# Nanobody edits against a DUF1805 domain-containing protein

The target is a DUF1805 domain-containing protein, possibly one domain of it: MIEMKPLMLDGHQVTAISVQLPKTSLLMVTTEKGYIMCGALDVGLLNERLASRGIIAGRALGVRTIDQLLEAPLESVTFAAEEMGIVPGMRGKDAILAML

The starting binder, a nanobody, is: QVQLVESGGGSAQPGGSLRLSCAVSGSTSEIVIMGWFRQAPGKQRELVARIATSSGRINYADSVKGRFTISRDNGWNTVYLQSNSLKPEDSAVYYCNVKVYDPRERRTYDYWGQGTQVTVSS

Backbone model:
Amino acid sequence: MIEMKPLMLDGHQVTAISVQLPKTSLLMVTTEKGYIMCGALDVGLLNERLASRGIIAGRALGVRTIDQLLEAPLESVTFAAEEMGIVPGMRGKDAILAML
Amino acid sequence: QVQLVESGGGSAQPGGSLRLSCAVSGSTSEIVIMGWFRQAPGKQRELVARIATSSGRINYADSVKGRFTISRDNGWNTVYLQSNSLKPEDSAVYYCNVKVYDPRERRTYDYWGQGTQVTVSS
Repeated sequence: MIEMKPLMLDGHQVTAISVQLPKTSLLMVTTEKGYIMCGALDVGLLNERLASRGIIAGRALGVRTIDQLLEAPLESVTFAAEEMGIVPGMRGKDAILAML
Repeated sequence: QVQLVESGGGSAQPGGSLRLSCAVSGSTSEIVIMGWFRQAPGKQRELVARIATSSGRINYADSVKGRFTISRDNGWNTVYLQSNSLKPEDSAVYYCNVKVYDPRERRTYDYWGQGTQVTVSS
């Protein structure tokens, strides 16, 4: 099952996406500029082989809901996110707001 | 609260050098970015260089790459901009900037210095 819905954060509309797969869930909150995601995101790939794309993203581990993703500290972030002041340890919601 | 004091601005000849400094004081433990911006009359403020404090990664504007060098002291209390091979188009007010993430307020903040003038004669 795929669920996509609008989410309001401090007056800004962003998109929450949940995908139920066999034995796992994919969770994402996305904006026009970047996104945060559950542990399935390969931040290393984005920083190495895809570095020239300038992708603004971060991941949080051990999250099972969108609310958990928004409240969890990011385990890692892309170099482009770091350039905006988005760092490991920042809560997911705070990182999304810093992207806008 | 963070306070920023720039110094080292002034006049230079084309091809000359200036070293800008920014003293950072106050609650500095939450700083995530230190950098320099500049603004020429009639133009928008533009990035010159920045350092991410978590990784030490540095980014330069294309217009200054190879000529300017950003650096800092070990305690992140001072950030420097060594500006070499100066051109008249480098004339601007240079601003120190820091970005802070406050985990208790769960917000990012930008703090700016008052600016220091750099003038390169044409």

All structures and effects described here come from computation on modelled interfaces, not from experiment. Residues are numbered sequentially along each chain as shown.

## V32I, S55G, R106Y, T108Y

This mutant changes V32I in CDR1, S55G in CDR2, and R106Y and T108Y in CDR3. Predicted affinity falls sharply, so the starting design stays the parent. There, Val32 packs on the target's Gly85 and Val87, Ser55 hydrogen-bonds to Glu82, and Arg106 packs on Arg91 and Asp94 while forming salt bridges with Glu71 and Asp94. Thr108 only grazes Met90 and Ala98. The mutant has no reliable modelled placement, so its new contacts cannot be read. One likely cost is charge: tyrosine cannot replace Arg106's salt bridges.

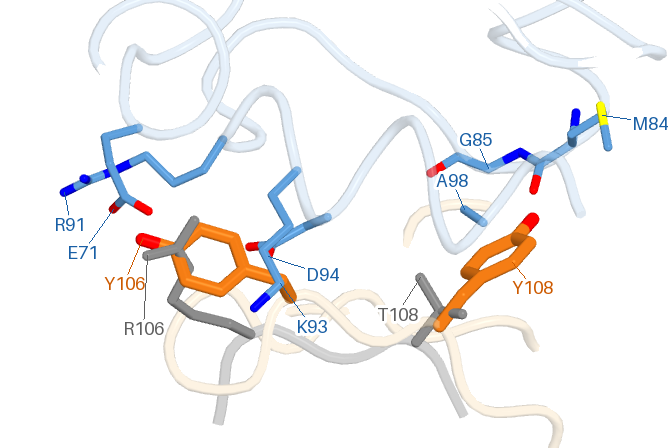
R106Y and T108Y laid onto the earlier design's pose, near target residues Glu71, Arg91, Asp94 and Ala98, with old side chains gray, new ones orange and target residues blue. Dashes in these pictures mark polar contacts in a single prediction; only those that persist from model to model count as bonds in the text.

## I33V, S55A, R57N

The edits are I33V in CDR1 with S55A and R57N in CDR2. Predicted binding is greatly reduced, and the parent is unchanged. In the parent, Ile33 packs on target residues Glu83 and Gly85, Ser55 hydrogen-bonds to Glu82, and Arg57 packs on Phe79 and forms a salt bridge with Glu82. The model cannot settle on a pose for the mutant. Uncharged Asn57 cannot keep the salt bridge, which probably contributes, though the three edits are not separated.

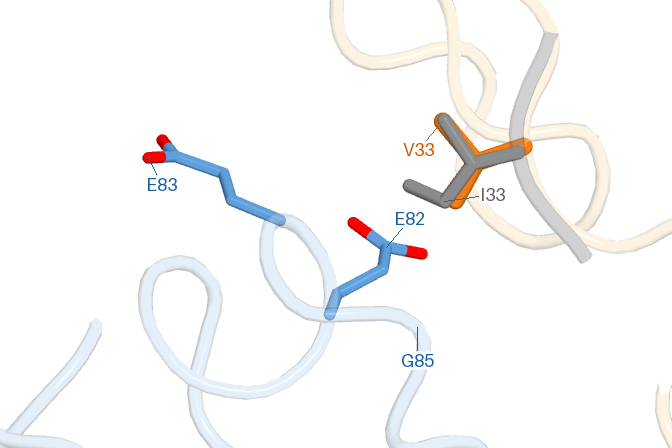
I33V laid onto the earlier design's pose, beside target residues Glu82, Glu83 and Gly85.

## V32I, R50P, Y101W, R106L

Here V32I in CDR1 joins R50P in CDR2 and Y101W and R106L in CDR3. Predicted affinity falls, and the starting design remains the parent. Its Arg50 hydrogen-bonds to the backbone of the target's Glu83, while Tyr101 packs on Met90 and Asp94 and hydrogen-bonds to Asp94.

The mutant adopts a different pose. Ile32 now packs on Pro73, and Pro50 has no steady contact. Trp101 packs on Gly62, Gln68, Glu71, Ala72 and Pro73 and hydrogen-bonds to the backbone of Gly62, while Leu106 packs on Gln68 and Glu71. Losing two arginines from an acidic site may favor this move.

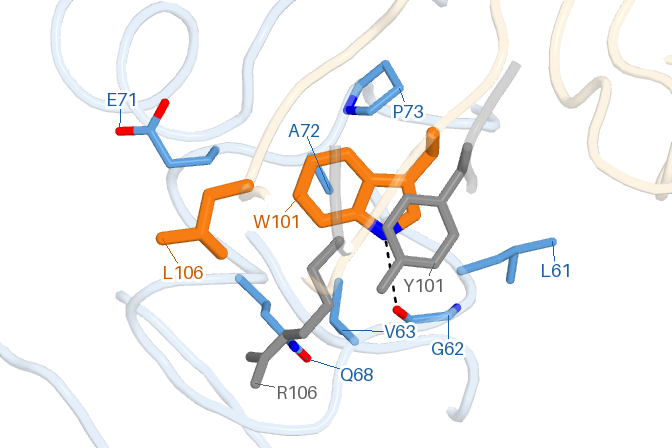
Y101W and R106L in the new pose with the old binder laid onto it, near target residues Gly62, Gln68, Glu71 and Pro73.

## I33H, R57K, N59D, T108N

This mutant combines I33H in CDR1, R57K and N59D in CDR2, and T108N in CDR3. Its predicted affinity is far below the parent's, so none of the edits is kept. The parent's Asn59 packs on and hydrogen-bonds to the target's Glu83, next to the contacts of Ile33 and Arg57. No dependable pose emerges for the mutant. N59D places a negative charge near Glu83, and the resulting repulsion is a plausible cause.

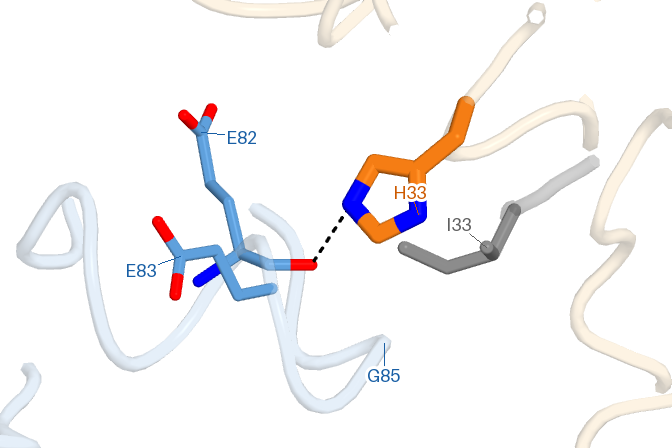
I33H beside target residues Glu82, Glu83 and Gly85.

## E30I, V32T

Both edits, E30I and V32T, lie in CDR1. Predicted binding is improved, and this mutant becomes the new parent. Residue 30 has no steady target contact before or after the edit, and Thr32 keeps Val32's packing on Gly85 and Val87. Elsewhere, Ile33 gains packing on Met84, while Arg57 loses its salt bridge with Glu82. Removing Glu30's negative charge may ease approach to a site containing Glu82 and Glu83, but the two edits are not tested apart.

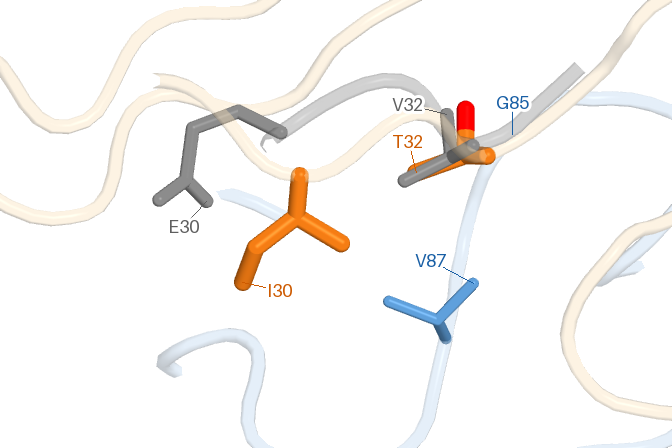
V32T and E30I, with target residues Gly85 and Val87.

## T32S, A52G, N59E

The edits are T32S in CDR1 and A52G and N59E in CDR2. Predicted affinity drops by a large margin, leaving the parent in place. In that parent, Thr32 packs on the target's Gly85 and Val87, Ala52 packs on Glu82, and Asn59 both packs on and hydrogen-bonds to Glu83. The mutant yields no pose worth interpreting. N59E again sets a negative charge near Glu83, which is likely unfavorable.

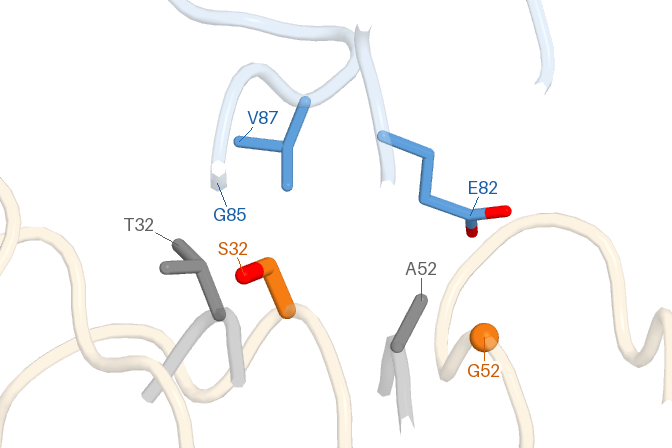
T32S and A52G beside target residues Glu82, Gly85 and Val87.

## N59G, Y101S

This pair joins N59G in CDR2 to Y101S in CDR3. Predicted binding is greatly reduced, and the parent stands. Gly59 loses the contacts with the target's Glu83 and only grazes Phe79. Ser101 gives up tyrosine's contacts with Met90 and Asp94, hydrogen-bonding instead to the backbone of Met84.

The pose shifts. Thr32 moves from Gly85 and Val87 to pack on Glu83 and hydrogen-bond to its backbone. Arg50 gains packing on Phe79, and Ile33 loses Met84. Serine has no aromatic ring to restore Tyr101's packing, which may explain part of the loss.

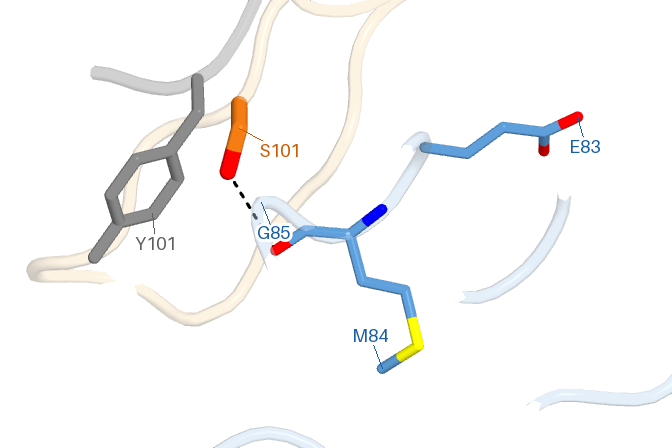
Y101S in the new pose with the old binder laid onto it, near target residues Glu83, Met84 and Gly85.

## T32P, R57T

T32P alters CDR1 and R57T alters CDR2. Predicted affinity falls steeply, so neither edit is carried forward. The parent's Thr32 packs on the target's Gly85 and Val87, and its Arg57 packs on Phe79. The mutant's modelled placement is too uncertain to show what replaces them. Thr57 is shorter than arginine and uncharged, so it probably offers less to Phe79 and the nearby Glu82.

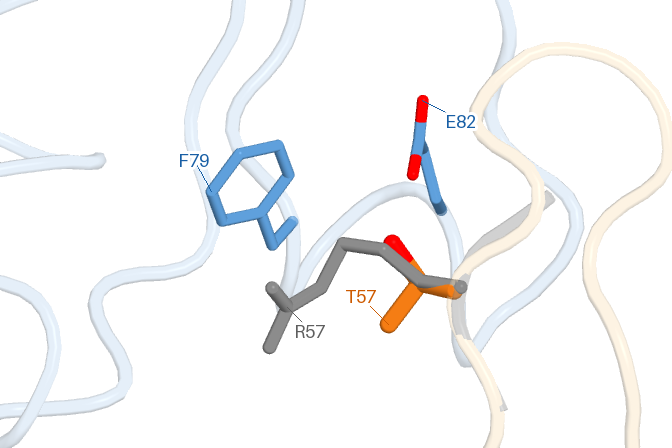
R57T laid onto the earlier design's pose, beside target residues Phe79 and Glu82.

## S54W, K99I

The edits are S54W in CDR2 and K99I in CDR3. Predicted binding is essentially unchanged, and the parent is retained. Ser54 had hydrogen-bonded to the target's Glu82 and packed on Val87; Trp54 packs on Glu82, Val87 and Pro88. Lys99 had packed on Met84, whereas Ile99 makes only marginal contact with Met84 and Gly85.

Thr32 gains a hydrogen bond to the backbone of Gly85, Arg50 packs on Glu83, and Ser55's backbone hydrogen-bonds to Glu82. Against this, Ile33 loses Met84 and Gly85. The gains and losses seem to balance.

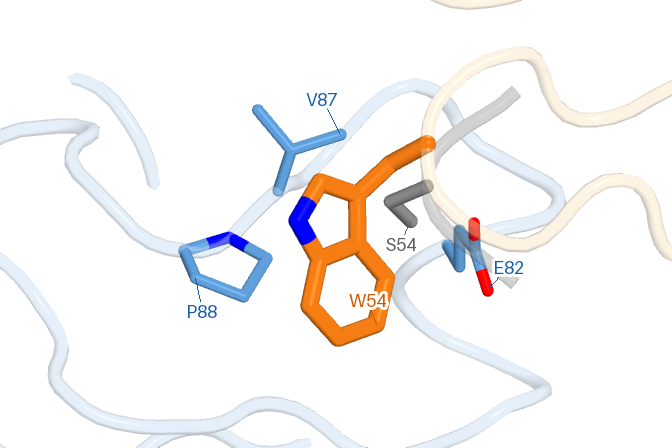
S54W beside target residues Glu82, Val87 and Pro88.

## T32L, I33V, S54M

T32L and I33V fall in CDR1, and S54M falls in CDR2. Predicted affinity falls by a wide margin, and the parent is kept. There, Thr32 packs on the target's Gly85 and Val87, Ile33 on Glu83, Met84 and Gly85, and Ser54 on Val87 while hydrogen-bonding to Glu82. With no credible pose for the mutant, the contacts do not explain the loss. Leucine's extra bulk over threonine at position 32 is one possible problem.

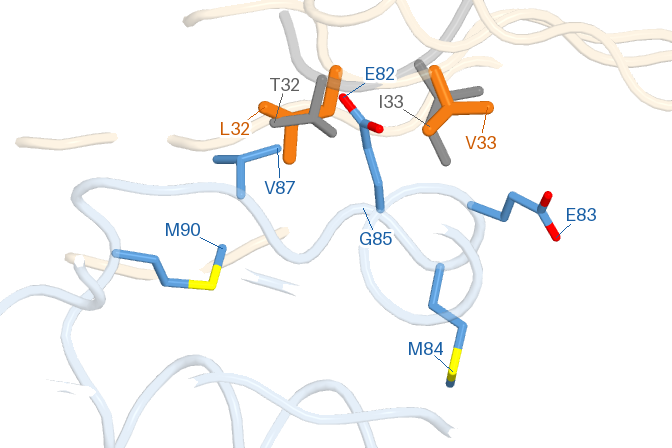
I33V and T32L near target residues Glu83, Met84, Gly85 and Val87.

## S55H, R57S, T108S

This mutant carries S55H and R57S in CDR2 and T108S in CDR3. Its predicted binding is much reduced, so the parent does not change. The parent's Ser55 hydrogen-bonds to the target's Glu82, Arg57 packs on Phe79, and Thr108 makes slight contact with Met90 and Ala98. The mutant cannot be placed with confidence. Small, uncharged Ser57 is a poor stand-in for arginine beside Phe79 and Glu82, a likely but unisolated cost.

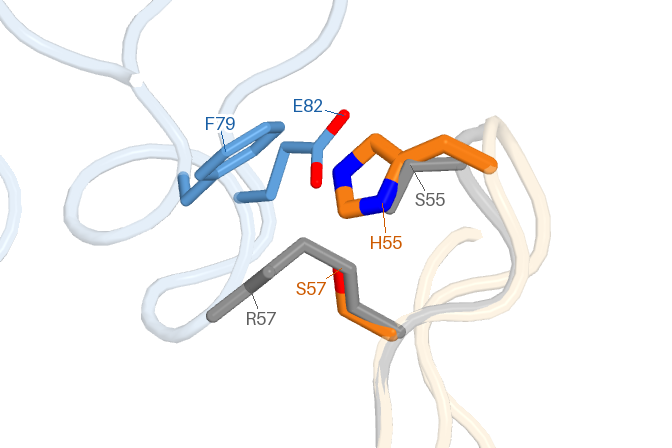
R57S and S55H laid onto the earlier design's pose, beside target residues Phe79 and Glu82.

## S54Q, R106Y

S54Q is in CDR2 and R106Y in CDR3. Predicted affinity falls far below the parent's, and both edits are dropped. Gln54 keeps the packing on the target's Val87 but loses Ser54's hydrogen bond to Glu82. Tyr106 still packs on Arg91 but loses packing on Asp94 and the salt bridges with Glu71 and Asp94. The loss of positive charge near these acids probably matters, though S54Q may also contribute.

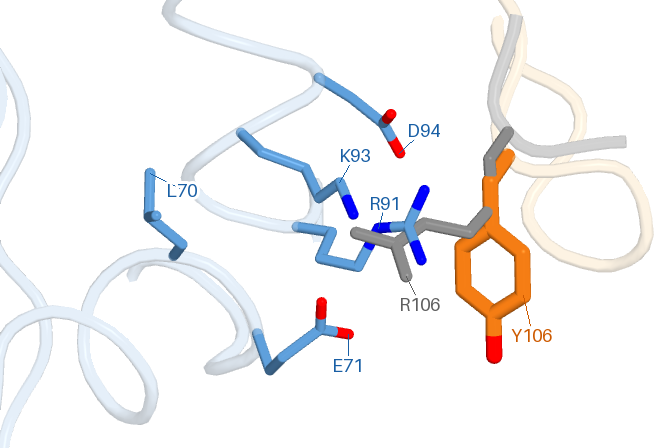
R106Y near target residues Glu71, Arg91 and Asp94.

## T32A, A52F, T108I

The edits are T32A in CDR1, A52F in CDR2 and T108I in CDR3. Predicted affinity rises, and this mutant becomes the parent. Ala32 preserves the packing on the target's Gly85 and Val87. Phe52 extends Ala52's contact with Glu82 to Glu83, and Ile108 turns a slight touch on Met90 and Ala98 into packing on Gly85 and Met90.

Ile30, carried from an earlier edit, now packs on Val87 and Gly89, and Ser54 packs on Pro88. The costs are Ile33's contacts with Met84 and Gly85 and Ser54's hydrogen bond to Glu82. Added nonpolar contact is the likeliest benefit, but no single edit can claim it.

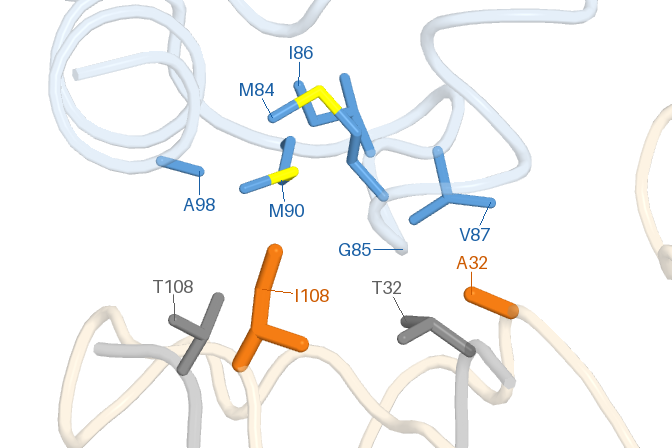
T108I and T32A near target residues Gly85, Val87, Met90 and Ala98.

## I33G, S54R, S55V, K99G

I33G sits in CDR1, S54R and S55V in CDR2, and K99G in CDR3. Predicted binding is reduced severely, and the parent remains. In it, Ile33 packs on the target's Glu83, Ser54 on Pro88 and Lys99 on Gly85. Ser55 packs on Phe79 and hydrogen-bonds to Glu82 through both side chain and backbone. No secure pose is found for the mutant. Valine cannot make Ser55's side-chain hydrogen bond, one probable loss among several.

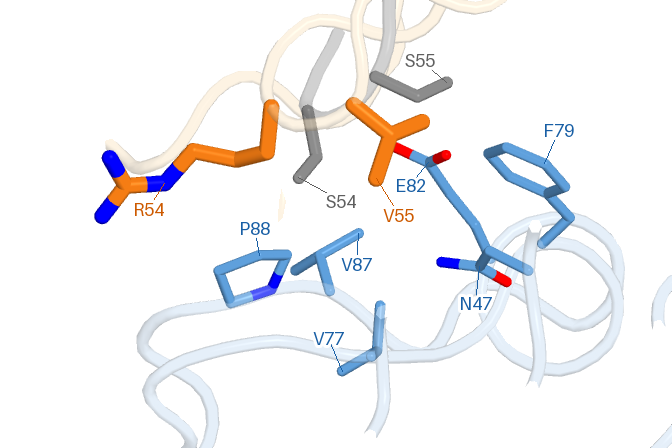
S55V and S54R near target residues Phe79, Glu82, Val87 and Pro88.

## S55Y, R106Y, I108L

This mutant has S55Y in CDR2 and R106Y and I108L in CDR3. Predicted affinity falls, so the parent is kept. Tyr55 packs on the target's Val77, Phe79 and Glu82 and hydrogen-bonds to the backbone of Val77. It retains the backbone hydrogen bond to Glu82 but not the side-chain one.

Tyr106 packs on Arg91 and Asp94 without Arg106's salt bridge to Asp94. Leu108 matches Ile108's contacts, and Tyr101 gains a hydrogen bond to the backbone of Arg91. However, Ile30 and Ala32 lose Val87, and Ile33 loses Glu83. The larger Tyr55 may disturb this CDR1 packing.

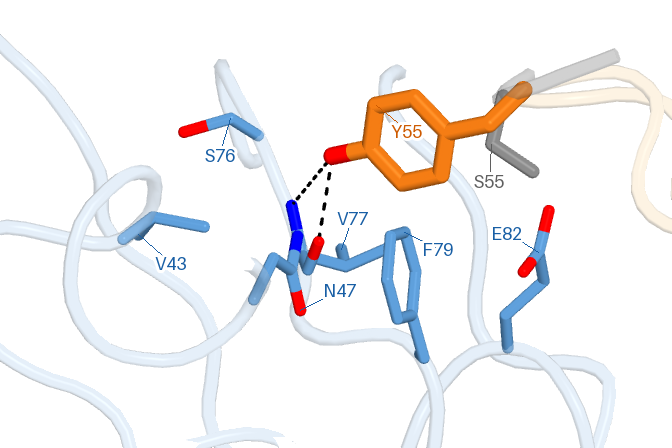
S55Y near target residues Val77, Phe79 and Glu82.

## F52Y, K99R, Y101L, I108E

F52Y lies in CDR2; K99R, Y101L and I108E lie in CDR3. Predicted binding is greatly reduced, and the parent is unchanged. Its Phe52 packs on the target's Glu82 and Glu83, Lys99 on Gly85, and Ile108 on Gly85 and Met90. Tyr101 packs on Met90 and Asp94 and hydrogen-bonds to Asp94. The mutant's pose is not trustworthy. I108E puts a charge where the parent makes nonpolar contact with Met90, a likely penalty.

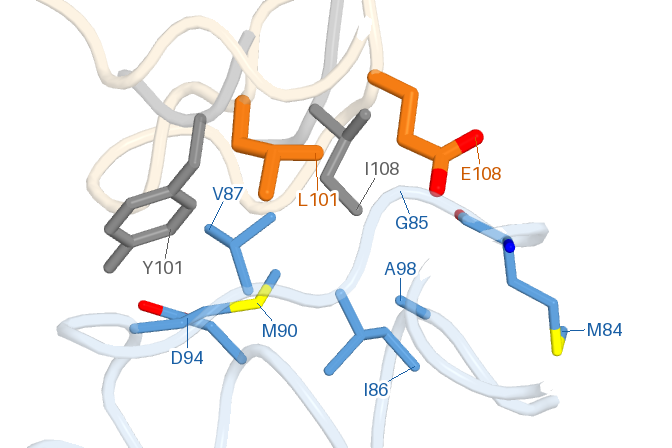
Y101L and I108E near target residues Gly85, Met90 and Asp94.

## S29V, I31Y, P103L, R106G

The edits are S29V and I31Y in CDR1 and P103L and R106G in CDR3. Predicted affinity rises, and this mutant becomes the parent. Residues 29 and 103 have no steady target contact before or after, and Tyr31 only grazes Val87. Gly106 barely meets Asp94, giving up Arg106's salt bridge there and its packing on Arg91 and Asp94. Ile108 adds packing on Ile86.

These contacts do not fully explain the gain. Removing Arg106 from beside the like-charged Arg91 may offset some of the loss.

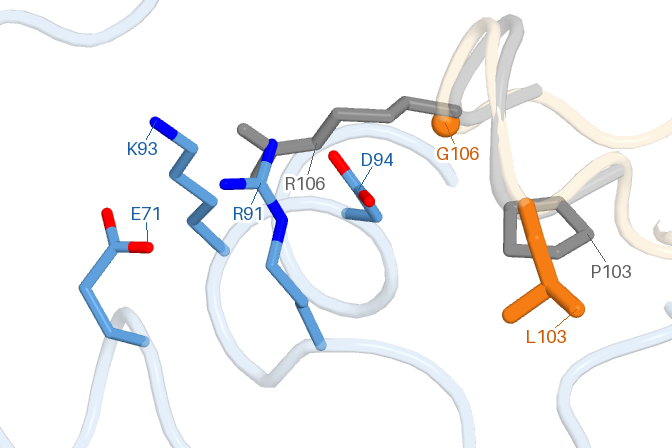
R106G and P103L near target residues Glu71, Arg91 and Asp94.

## Y101F, G106R

Both edits, Y101F and G106R, are in CDR3. Predicted affinity falls sharply, and the parent stays. Phe101 loses tyrosine's contacts with the target's Met90 and Asp94 and packs on Glu83, Met84 and Gly85. Arg106 forms a salt bridge with Asp10 and packs on Leu97.

In the shifted pose, Tyr31 and Ser54 pack on Val87, and Ser54 hydrogen-bonds to Glu82. Ile30 loses Val87 and Gly89, and Ala32 loses Gly85. Phenylalanine lacks the hydroxyl needed for Tyr101's hydrogen bond to Asp94, a likely part of the cost.

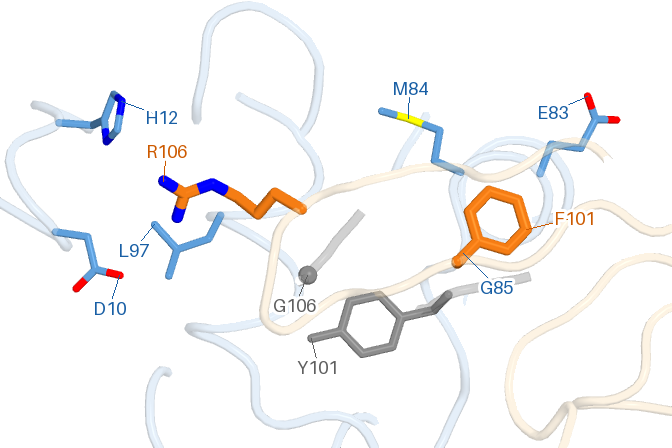
Y101F and G106R in the new pose with the old binder laid onto it, near target residues Asp10, Glu83, Gly85 and Leu97.

## The best design

The best design overall is the mutant that introduced S29V, I31Y, P103L and R106G, on top of E30I, A52F, T108I and alanine at position 32. Its predicted affinity is far above the starting design's, and its modelled interface is confident.

Its sequence is: QVQLVESGGGSAQPGGSLRLSCAVSGSTVIYAIMGWFRQAPGKQRELVARIFTSSGRINYADSVKGRFTISRDNGWNTVYLQSNSLKPEDSAVYYCNVKVYDLREGRIYDYWGQGTQVTVSS

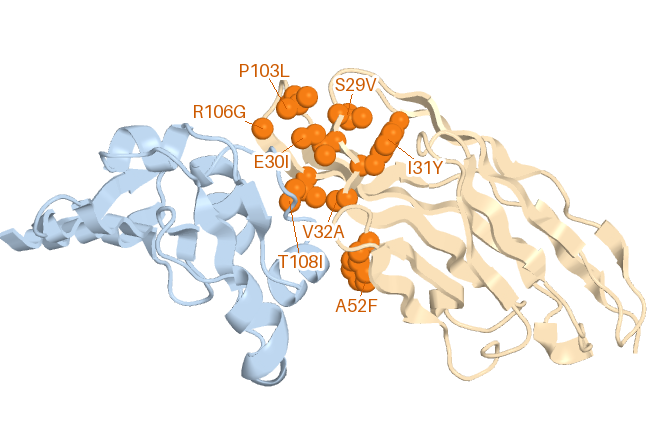
The whole final complex, with the target pale blue, the binder pale orange and the side chains that differ from the start shown as orange spheres.

## What this target wants from a binder

The predictions favor a binder that covers the target's nonpolar 85–90 stretch while respecting the acids around it, Glu82, Glu83 and Asp94. In CDR1, position 32 suits a small side chain against Gly85 and Val87: threonine and alanine appear in improved mutants, while isoleucine, leucine and proline appear only in weakened ones. Serine also failed, but alongside other edits, so small size alone is no guarantee. Isoleucine is the safest choice at 33, and at 30 it is favored over glutamate.

In CDR2, phenylalanine at 52 is supported by its contacts with Glu82 and Glu83. Ser55 and Arg57 are best kept, for hydrogen bonding to Glu82 and for reaching Phe79 and the acids; every replacement tried came in a weakened mutant. Acidic residues at 59 look risky near Glu83. Position 54 tolerates tryptophan without a predicted gain.

In CDR3, Tyr101 should stay, since its ring packs on Met90 and its hydroxyl serves Asp94. Isoleucine at 108 suits Gly85, Ile86 and Met90, where polar or charged replacements did not help. Position 106 depends on context: tyrosine and leucine fared poorly in place of the original arginine, yet glycine belongs to the best design. Because most edits were tested in groups, these preferences are guides for the next design, not proven rules.